# A nanobody against ATG10 from Auxenochlorella protothecoides

The binder covers a largely helical patch of the ubiquitin-like-conjugating enzyme ATG10, where leucines, an isoleucine and a phenylalanine form a hydrophobic surface flanked by two aspartates. Structures and binding outcomes alike come from computed predictions, with nothing measured.

Target: MLDPVEFKLGAQELARAWAEVCPGGPLWEWVPQMTAFASSKGGGYLQLARVPVRGEGGSVAFFTYHILYSPSYRVPVLHFTAHDSAGATIHGLDILPHLPGPADGDASPLDSVLSQEDHPFLDEPFFQVHPCASQDTLALMLRGARGIPQGTSQLLRYMIAWLSVAAQPVGLAVPLSLHLQTQPGP

Starting nanobody: QVQLVESGGGVVQTGDSLMLSCTVSGHTISRNAMGWFRQTPRKQREFVAAISSSGKYKIYGNSVKGRFTVSRDNAKNMVYLRMNSLKPEDTAVYFCAVLLTFSWNVSREGKYDYWGQGTQVTVSS

Backbone model:
């Protein structure tokens, strides 16, 4: 679990590490928030804007992903919204052709993984990956950590492991080379 | 106040086609998924079809797949169910419903917030 300060530091380290392995691609950018109570919500969020995602039938949507802090769960949370090529917001079930997994049209398993929640800073609905859906998998991924210095190295390792789990249901590609930046040496 | 009114029901013969309409007032449905359910006496409501807010994504119950088509006209705030190759087993009261709170599980009647009164479809052999 993270506090809001650890989240902000971890998010900044994630953005830096991502930029090193994805030169020329879309980048995570920190968006600070200066409203009342913003500090208890992590002080802002990461944004990865307008990632093109090809759907069934060859249509393209542009996904914008946000990494937010959840004060109630004390973990990062992945939110996203999407727009079609004309700039119209994609609502509800219309997102399904751009997501992996339910190729046969049965979206029932997604109820345990995805929801729609108001964005804590923007006051508009985003899709959200449920924080609880990743906890057991994340715990397993972190068990092999030994000798890693405390502070920013540990936070970066946490954030990458978390993102790798959270991104899977929505098809956000997380480069394998990102994981190599946090592994212990031979 | 949100109201849903189904129409187009009636008595038809096996093999006939019928089109149901659902008119929604008091709420603009352009951002909502819509569902069709049916109920025979002494049974729970059976999922028939659902349609996404844009009309592009459609889901059907197994018993009607290939025979029924759901559609919508957001400008008129209406949803339709075209029923082809009707069978006596399709005899039921048909309901439309609005999904206000987003859910992926559109086949569960408990996810829907507002319901119409229903329209009777009777298919004679």
């Amino acid at each position: 679990m993270l506090d809001p300060v650890e989240f902000k530091l971890g998010a900044q380290e994630l953005a830096r590490a991502w930029a090193e392995v994805c030169p020329g691609g879309p980048l995570w950018e920190w968006v600070p928030q200066m409203t009342a109570f913003a500090s208890s919500k992590g002080g802002g969020y990461l944004q990865l804007a307008r990632v093109p995602v090809r759907g069934e039938g060859g249509s393209v949507a542009f996904f914008t992903y946000h990494i937010l802090y959840s004060p109630s769960y004390r973990v990062p949370v992945l939110h996203f919204t999407a727009h079609d090529s004309a700039g119209a917001t994609i609502h509800g079930l219309d997102i399904l052709p751009h997501l992996p997994g339910p190729a046969d049209g049965d979206a029932s398993p997604l109820d345990s993984v995805l929801s729609q929640e108001d964005h804590p800073f923007l006051d508009e609905p985003f899709f959200q990956v449920h924080p609880c859906a990743s906890q057991d998998t994340l715990a397993l991924m972190l068990r092999g950590a030994r000798g890693i210095p405390q502070g920013t190295s540990q936070l970066l390792r946490y954030m990458i492991a978390w993102l790798s789990v959270a991104a899977q249901p929505v098809g956000l590609a997380v480069p394998l080379s990102l994981h190599l930046q946090t592994q212990p040496g031979p | 106040q949100v109201q849903l009114v189904e129409s187009g029901g009636g008595v038809v013969q096996t093999g006939d086609s019928l089109m149901l309409s659902c008119t929604v007032s008091g709420h603009t449905i352009s951002r909502n998924a819509m569902g069709w359910f049916r109920q025979t006496p002494r049974k729970q409501r059976e999922f028939v079809a659902a349609i996404s807010s844009s009309g592009k994504y459609k889901i059907y119950g197994n018993s009607v797949k290939g025979r029924f088509t759901v559609s919508r006209d957001n400008a008129k705030n209406m949803v339709y169910l075209r029923m082809n190759s009707l069978k006596p087993e399709d005899t039921a009261v048909y309901f439309c419903a609005v999904l206000l709170t987003f859910s992926w599980n559109v086949s569960r009647e408990g996810k829907y917030d507002y319901w119409g009164q229903g329209t009777q479809v009777t298919v004679s052999s």

Numbering runs sequentially along each chain, without an antibody scheme. The nanobody's three binding loops are CDR1, CDR2 and CDR3. Every mutation is made in the nanobody's current lead, initially the starting sequence.

## Step 1: asparagine 105 to threonine

Asn105 in CDR3 makes a backbone hydrogen bond to target Asp111. Should threonine replace it, predicted recognition of the target continues essentially unaltered. Threonine keeps that bond, adds another and meets target Ser108, but the extra contacts bring no evident benefit, and the lead stands.

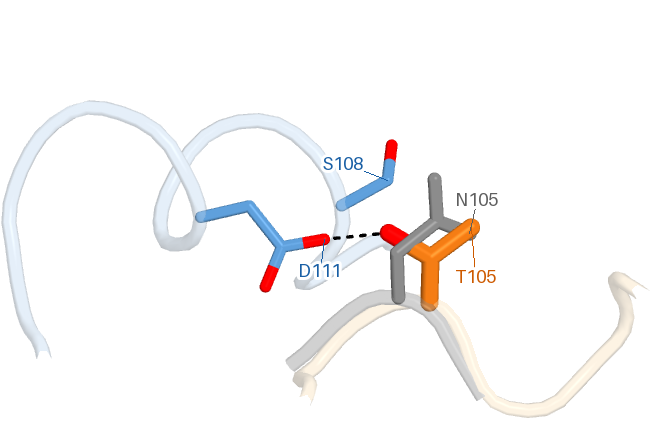
Asparagine 105 to threonine beside target Ser108 and Asp111, with the old side chain gray, the new one orange and the target blue. Dashes in these pictures mark polar contacts in a single prediction; the text follows the consensus of the predictions, so the two can differ.

## Step 2: valine 106 to leucine

Val106 in CDR3 rests against target Leu93. Set against the current lead, the leucine variant is predicted to bind more weakly and is dropped. Its placement is too uncertain to assign contacts; the longer side chain may crowd Leu93.

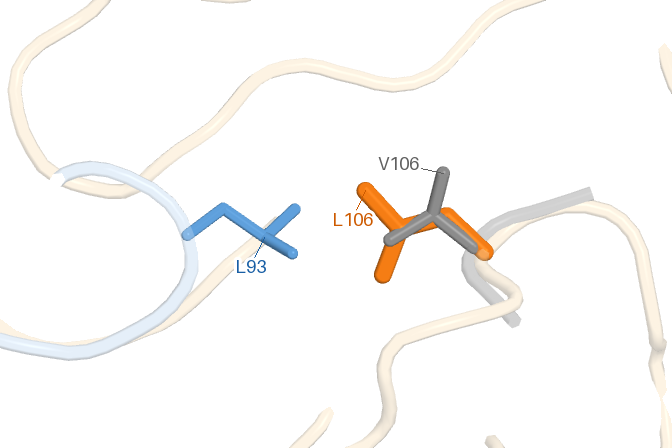
Valine 106 to leucine near target Leu93.

## Step 3: arginine 31 to lysine

Arg31 in CDR1 lies against target His91. The predicted verdict on the lysine variant is an equivalent binder, so arginine stays. Lysine only grazes His91, suggesting that this contact contributes little.

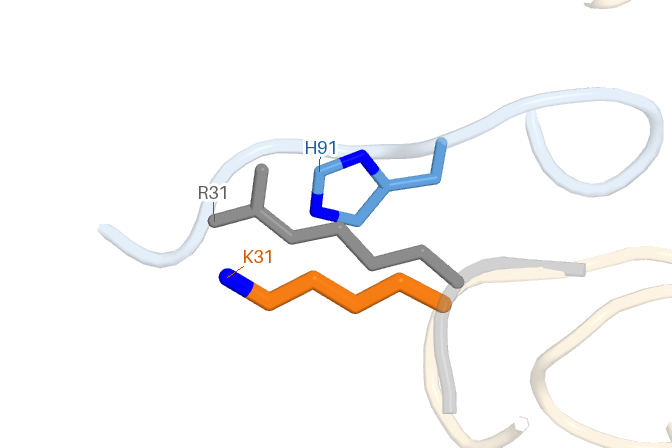
Arginine 31 to lysine near target His91.

## Step 4: serine 53 to proline

Ser53 in CDR2 hydrogen-bonds to target Asp94. When proline is introduced, the modelled complex is weaker, and serine is retained. No reliable arrangement emerges. Proline lacks a backbone NH and restricts the chain, which may distort the loop facing Asp94.

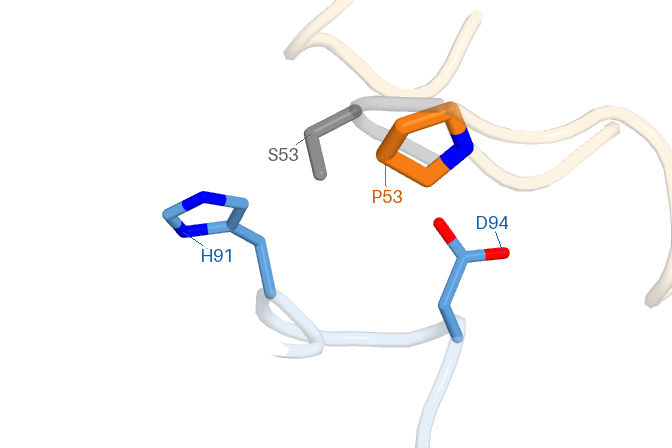
Serine 53 to proline near target His91 and Asp94.

## Step 5: phenylalanine 102 to tryptophan

Phe102 in CDR3 contacts target Gly92, Leu93, Gln116 and Phe127. Judged against the current lead, the tryptophan variant's predicted hold is looser, and it is set aside. The model cannot place it with confidence, perhaps because the double ring is too large here.

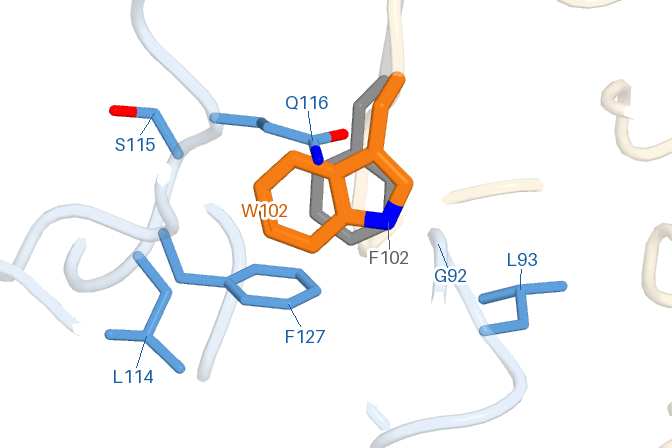
Phenylalanine 102 to tryptophan among target Gly92, Leu93, Gln116 and Phe127.

## Step 6: tryptophan 104 to phenylalanine

Trp104 in CDR3 reaches target Leu93, Ile95, Leu96, Leu99, Ala107, Leu110, Asp111, Leu114 and Phe127. Its backbone hydrogen-bonds to Asp111, and it also bonds to the backbone of Leu114. With phenylalanine, what follows for predicted binding is a large enhancement, giving a new lead.

The smaller ring gives up target Leu93, Leu99, Phe127 and the bond to Leu114, but keeps the rest. It probably sits more comfortably in this hydrophobic pocket, where fit seems to matter more than reach.

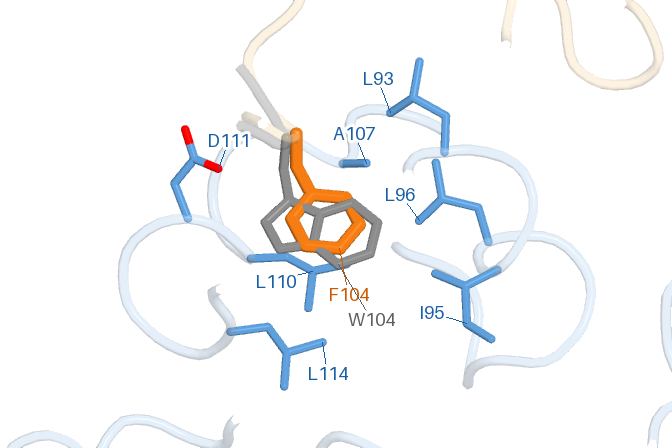
Tryptophan 104 to phenylalanine among target Ile95, Leu96, Ala107, Leu110, Asp111 and Leu114.

## Step 7: arginine 108 to lysine

Arg108 in CDR3 has no lasting contact with the target. Should lysine take its place, recognition is expected to remain about the same. Lysine preserves the charge and likewise stays clear of the interface. The lead is unchanged.

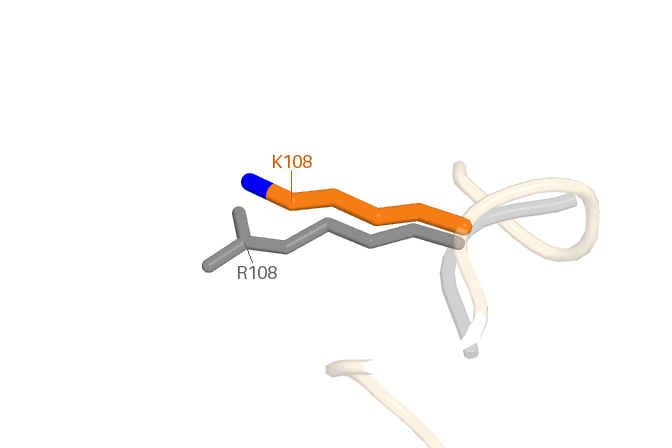
Arginine 108 to lysine, with no target residue close enough to show.

## Step 8: arginine 31 to threonine, alanine 33 to threonine, tyrosine 57 to isoleucine

In CDR1, Arg31 touches target His91 and Ala33 touches target Leu93; in CDR2, Tyr57 covers target Leu96 and Pro97. Against the current lead, the triple variant is predicted to bind tighter, and all three mutations are kept.

Thr31 still meets His91, Thr33 only brushes Leu93, and Ile57 lies against Leu93 and Pro97, while the binder's Phe102 loses Leu93. Isoleucine plausibly suits this nonpolar surface, but no single mutation can be credited.

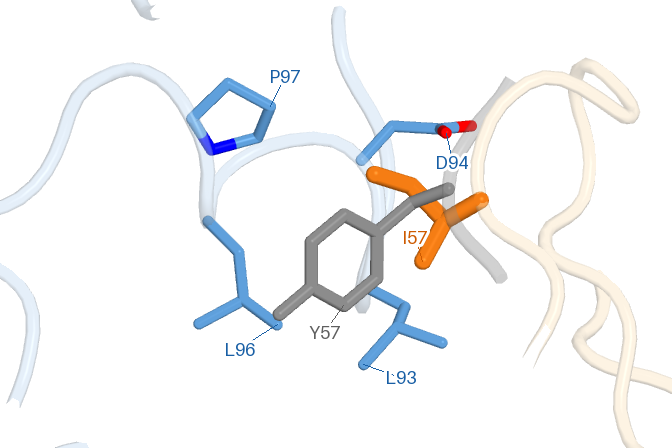
Tyrosine 57 to isoleucine near target Leu93, Leu96 and Pro97.

## Step 9: serine 53 to alanine, leucine 100 to isoleucine, asparagine 105 to threonine

Ser53 hydrogen-bonds to target Asp94, Leu100 in CDR3 has no regular partner, and Asn105 now rests on target Ser108. The computed verdict is an improved binder, which becomes the lead.

Ala53 loses its hydrogen bond and merely skims target His91 and Asp94, Ile100 stays out of contact, and Thr105 keeps Ser108 while bonding to target Asp111. The binder's Phe102 regains target Leu93, and its Lys111 loses a salt bridge to Asp111. Thr105 alone made no difference in an earlier lead, so the source of the gain is unresolved.

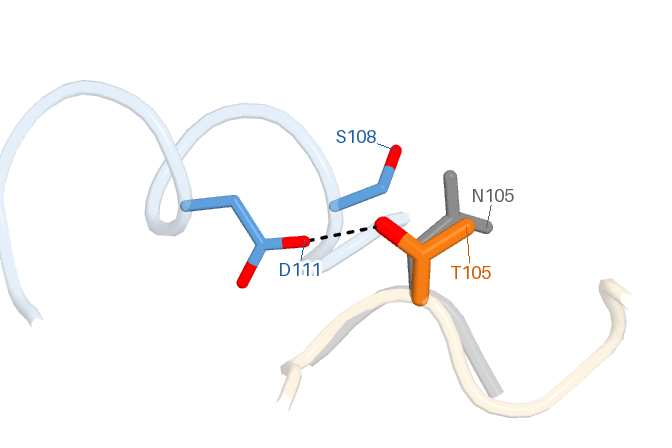
Asparagine 105 to threonine beside target Ser108 and Asp111.

## Step 10: isoleucine 57 to valine, threonine 105 to arginine, serine 107 to glutamate

Ile57 contacts target Leu93 and Pro97, Thr105 touches target Ser108 and bonds to Asp111, and Ser107 in CDR3 has no steady partner. When these mutations are introduced, the predicted complex is weaker, and none is kept.

Val57 retains both contacts, and the binder's Ile59 gains Leu93. Arg105 lies against Ser108 and Asp111 but bonds to the aspartate only through its backbone, while Glu107 grazes Ser108. Losing threonine's hydroxyl or adding negative charge near Asp111 might be responsible; the effects cannot be separated.

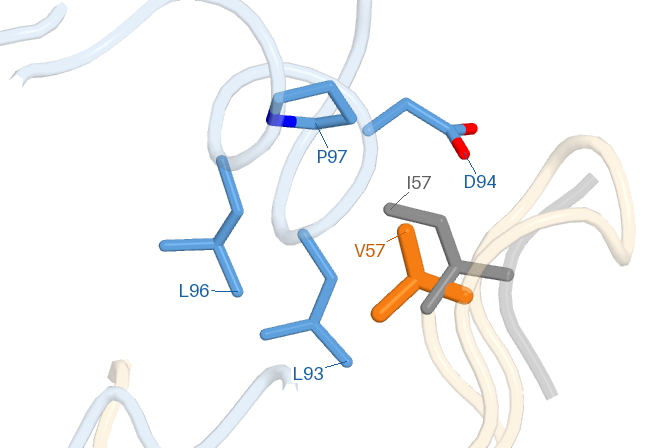
Isoleucine 57 to valine near target Leu93, Leu96 and Pro97.

## Step 11: isoleucine 57 to lysine

Ile57 sits against target Leu93 and Pro97. Judged against the current lead, the lysine variant's modelled hold is neither firmer nor looser, so isoleucine remains. Lysine trades those contacts for a hydrogen bond to the backbone of target Ala103, which may compensate.

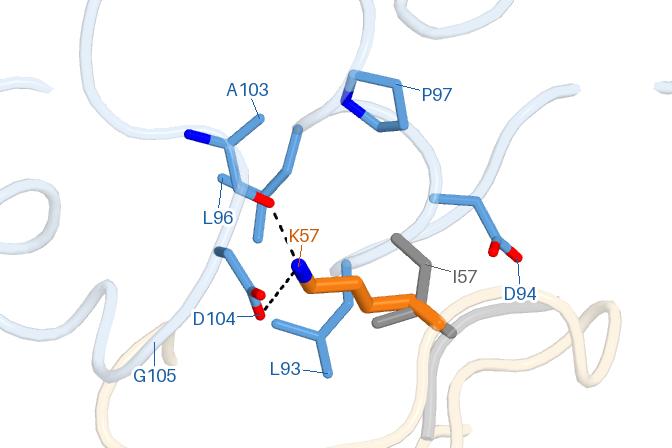
Isoleucine 57 to lysine near target Leu93, Pro97 and Ala103.

## Step 12: leucine 99 to glutamine

The binder's Leu99, in CDR3, makes no sustained target contact. Changing it to glutamine enhances predicted binding, and the variant takes the lead. Glutamine makes no such contact either, so the interface offers no explanation; an effect on loop shape is possible.

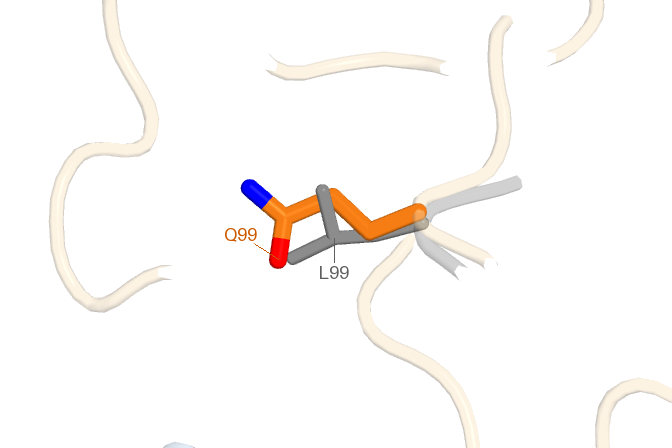
Leucine 99 to glutamine, with no target residue near enough to show.

## Step 13: threonine 33 to phenylalanine

Thr33 lightly touches target Leu93. Should phenylalanine be substituted, predicted recognition deteriorates sharply, and threonine stays. The new ring presses on Leu93, which the binder's Phe104 now also reaches. However, its Ser52 and Val106 lose Leu93, and Phe104 loses target Leu96. The bulky ring appears to displace its neighbours.

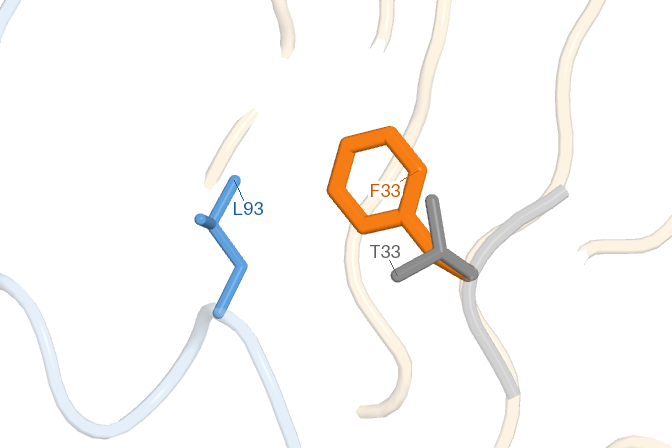
Threonine 33 to phenylalanine beside target Leu93.

## Step 14: serine 52 to alanine

Ser52 in CDR2 touches target Leu93 and hydrogen-bonds to Asp94. The alanine variant and the current lead are predicted to bind about equally, so serine is kept. Alanine preserves the Leu93 contact without the bond, perhaps because the binder's Ser54 suffices to engage Asp94.

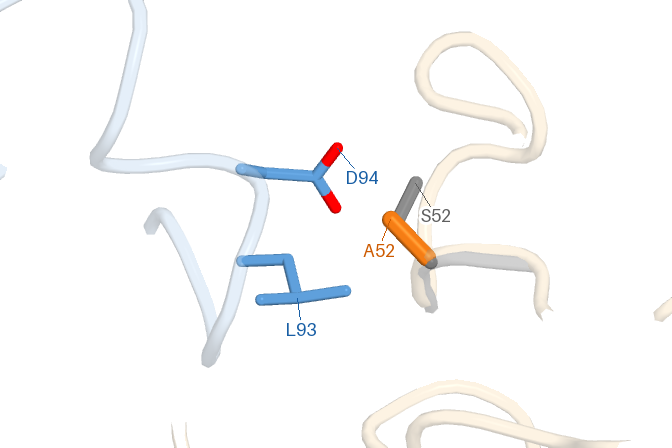
Serine 52 to alanine beside target Leu93 and Asp94.

## Step 15: alanine 53 to valine, phenylalanine 104 to tyrosine, valine 106 to threonine

Ala53 skims target His91 and Asp94, Phe104 fills the hydrophobic pocket, and Val106 rests on target Leu93. The predicted verdict is a severely impaired binder, which is discarded.

Val53 meets His91 and bonds to Asp94 through its backbone, and Thr106 keeps Leu93. Tyr104 loses target Ile95, and the binder's Phe102 loses target Phe127. Placing hydroxyls against nonpolar surface may be costly, though no mutation is tested alone.

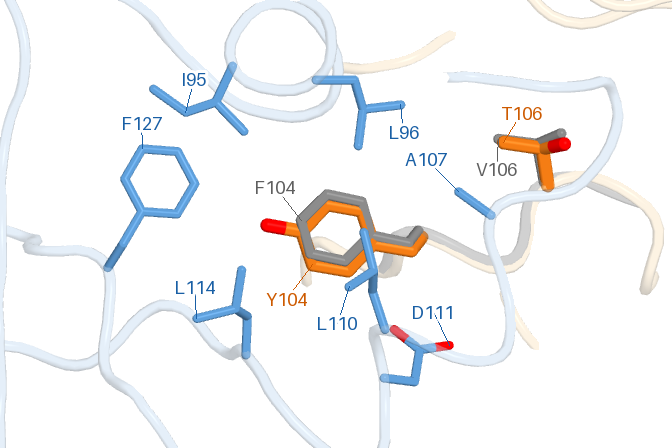
Phenylalanine 104 to tyrosine and valine 106 to threonine, with target Ile95, Leu96, Leu110, Leu114 and Phe127.

## Step 16: phenylalanine 104 to isoleucine

Phe104 contacts target Ile95, Leu96, Ala107, Leu110, Asp111 and Leu114, with a backbone bond to Asp111. When isoleucine is introduced, the computed complex is weaker, and phenylalanine stays.

Isoleucine picks up target Gly105 but loses Ile95, Ala107 and the bond. The binder's Thr105 leaves target Ser108, its Phe102 gains target Ser115, and its Ser107 bonds to target Asp106. The loop seems to shift around a side chain that cannot fill the pocket as a flat ring does.

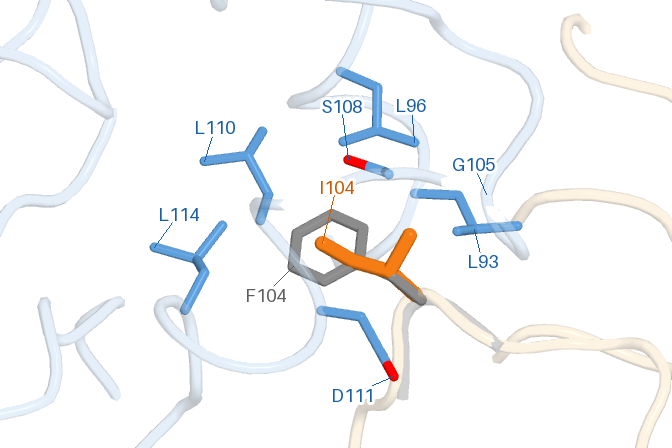
Phenylalanine 104 to isoleucine among target Leu96, Gly105, Leu110, Asp111 and Leu114.

## The resulting design

The best design overall is the lead from step 12, carrying Thr31, Thr33, Ala53, Ile57, Gln99, Ile100, Phe104 and Thr105. It is predicted to bind far better than the starting nanobody, with a confidently modelled interface.

Final nanobody: QVQLVESGGGVVQTGDSLMLSCTVSGHTISTNTMGWFRQTPRKQREFVAAISASGKIKIYGNSVKGRFTVSRDNAKNMVYLRMNSLKPEDTAVYFCAVQITFSFTVSREGKYDYWGQGTQVTVSS

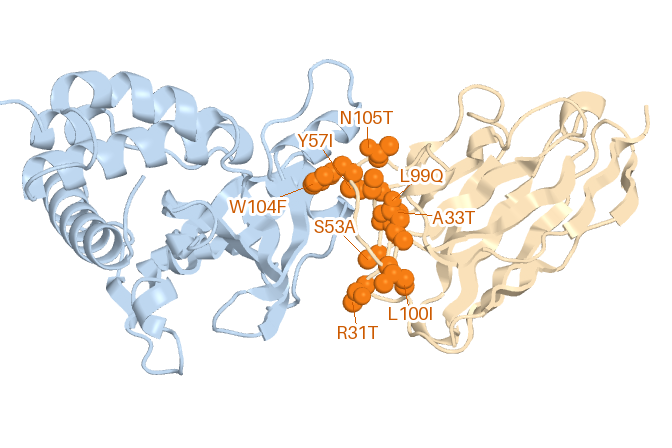
The whole final complex, with the target pale blue, the binder pale orange and side chains that differ from the start as orange spheres.

## What this target wants

The predictions favor a CDR3 with two phenylalanines: Phe104 in the pocket lined by target Ile95, Leu96, Leu110 and Leu114, and Phe102 between target Leu93 and Phe127. Around target Leu93, they favor compact side chains at binder positions 33, 52 and 106.

Small polar residues serve the target's aspartates: the binder's Ser52 and Ser54 bond to Asp94, and its Ser103 and Thr105 to Asp111, although the Ser52 bond appears dispensable. Binder positions 31 and 57 tolerate some variety, and glutamine is favored over leucine at 99 for reasons the contacts do not reveal.

The predictions argue against tryptophan at binder positions 102 and 104, isoleucine at 104, proline at 53, and extra bulk at 33 or 106. Tyrosine at 104 is suspect, but is tested only alongside other mutations.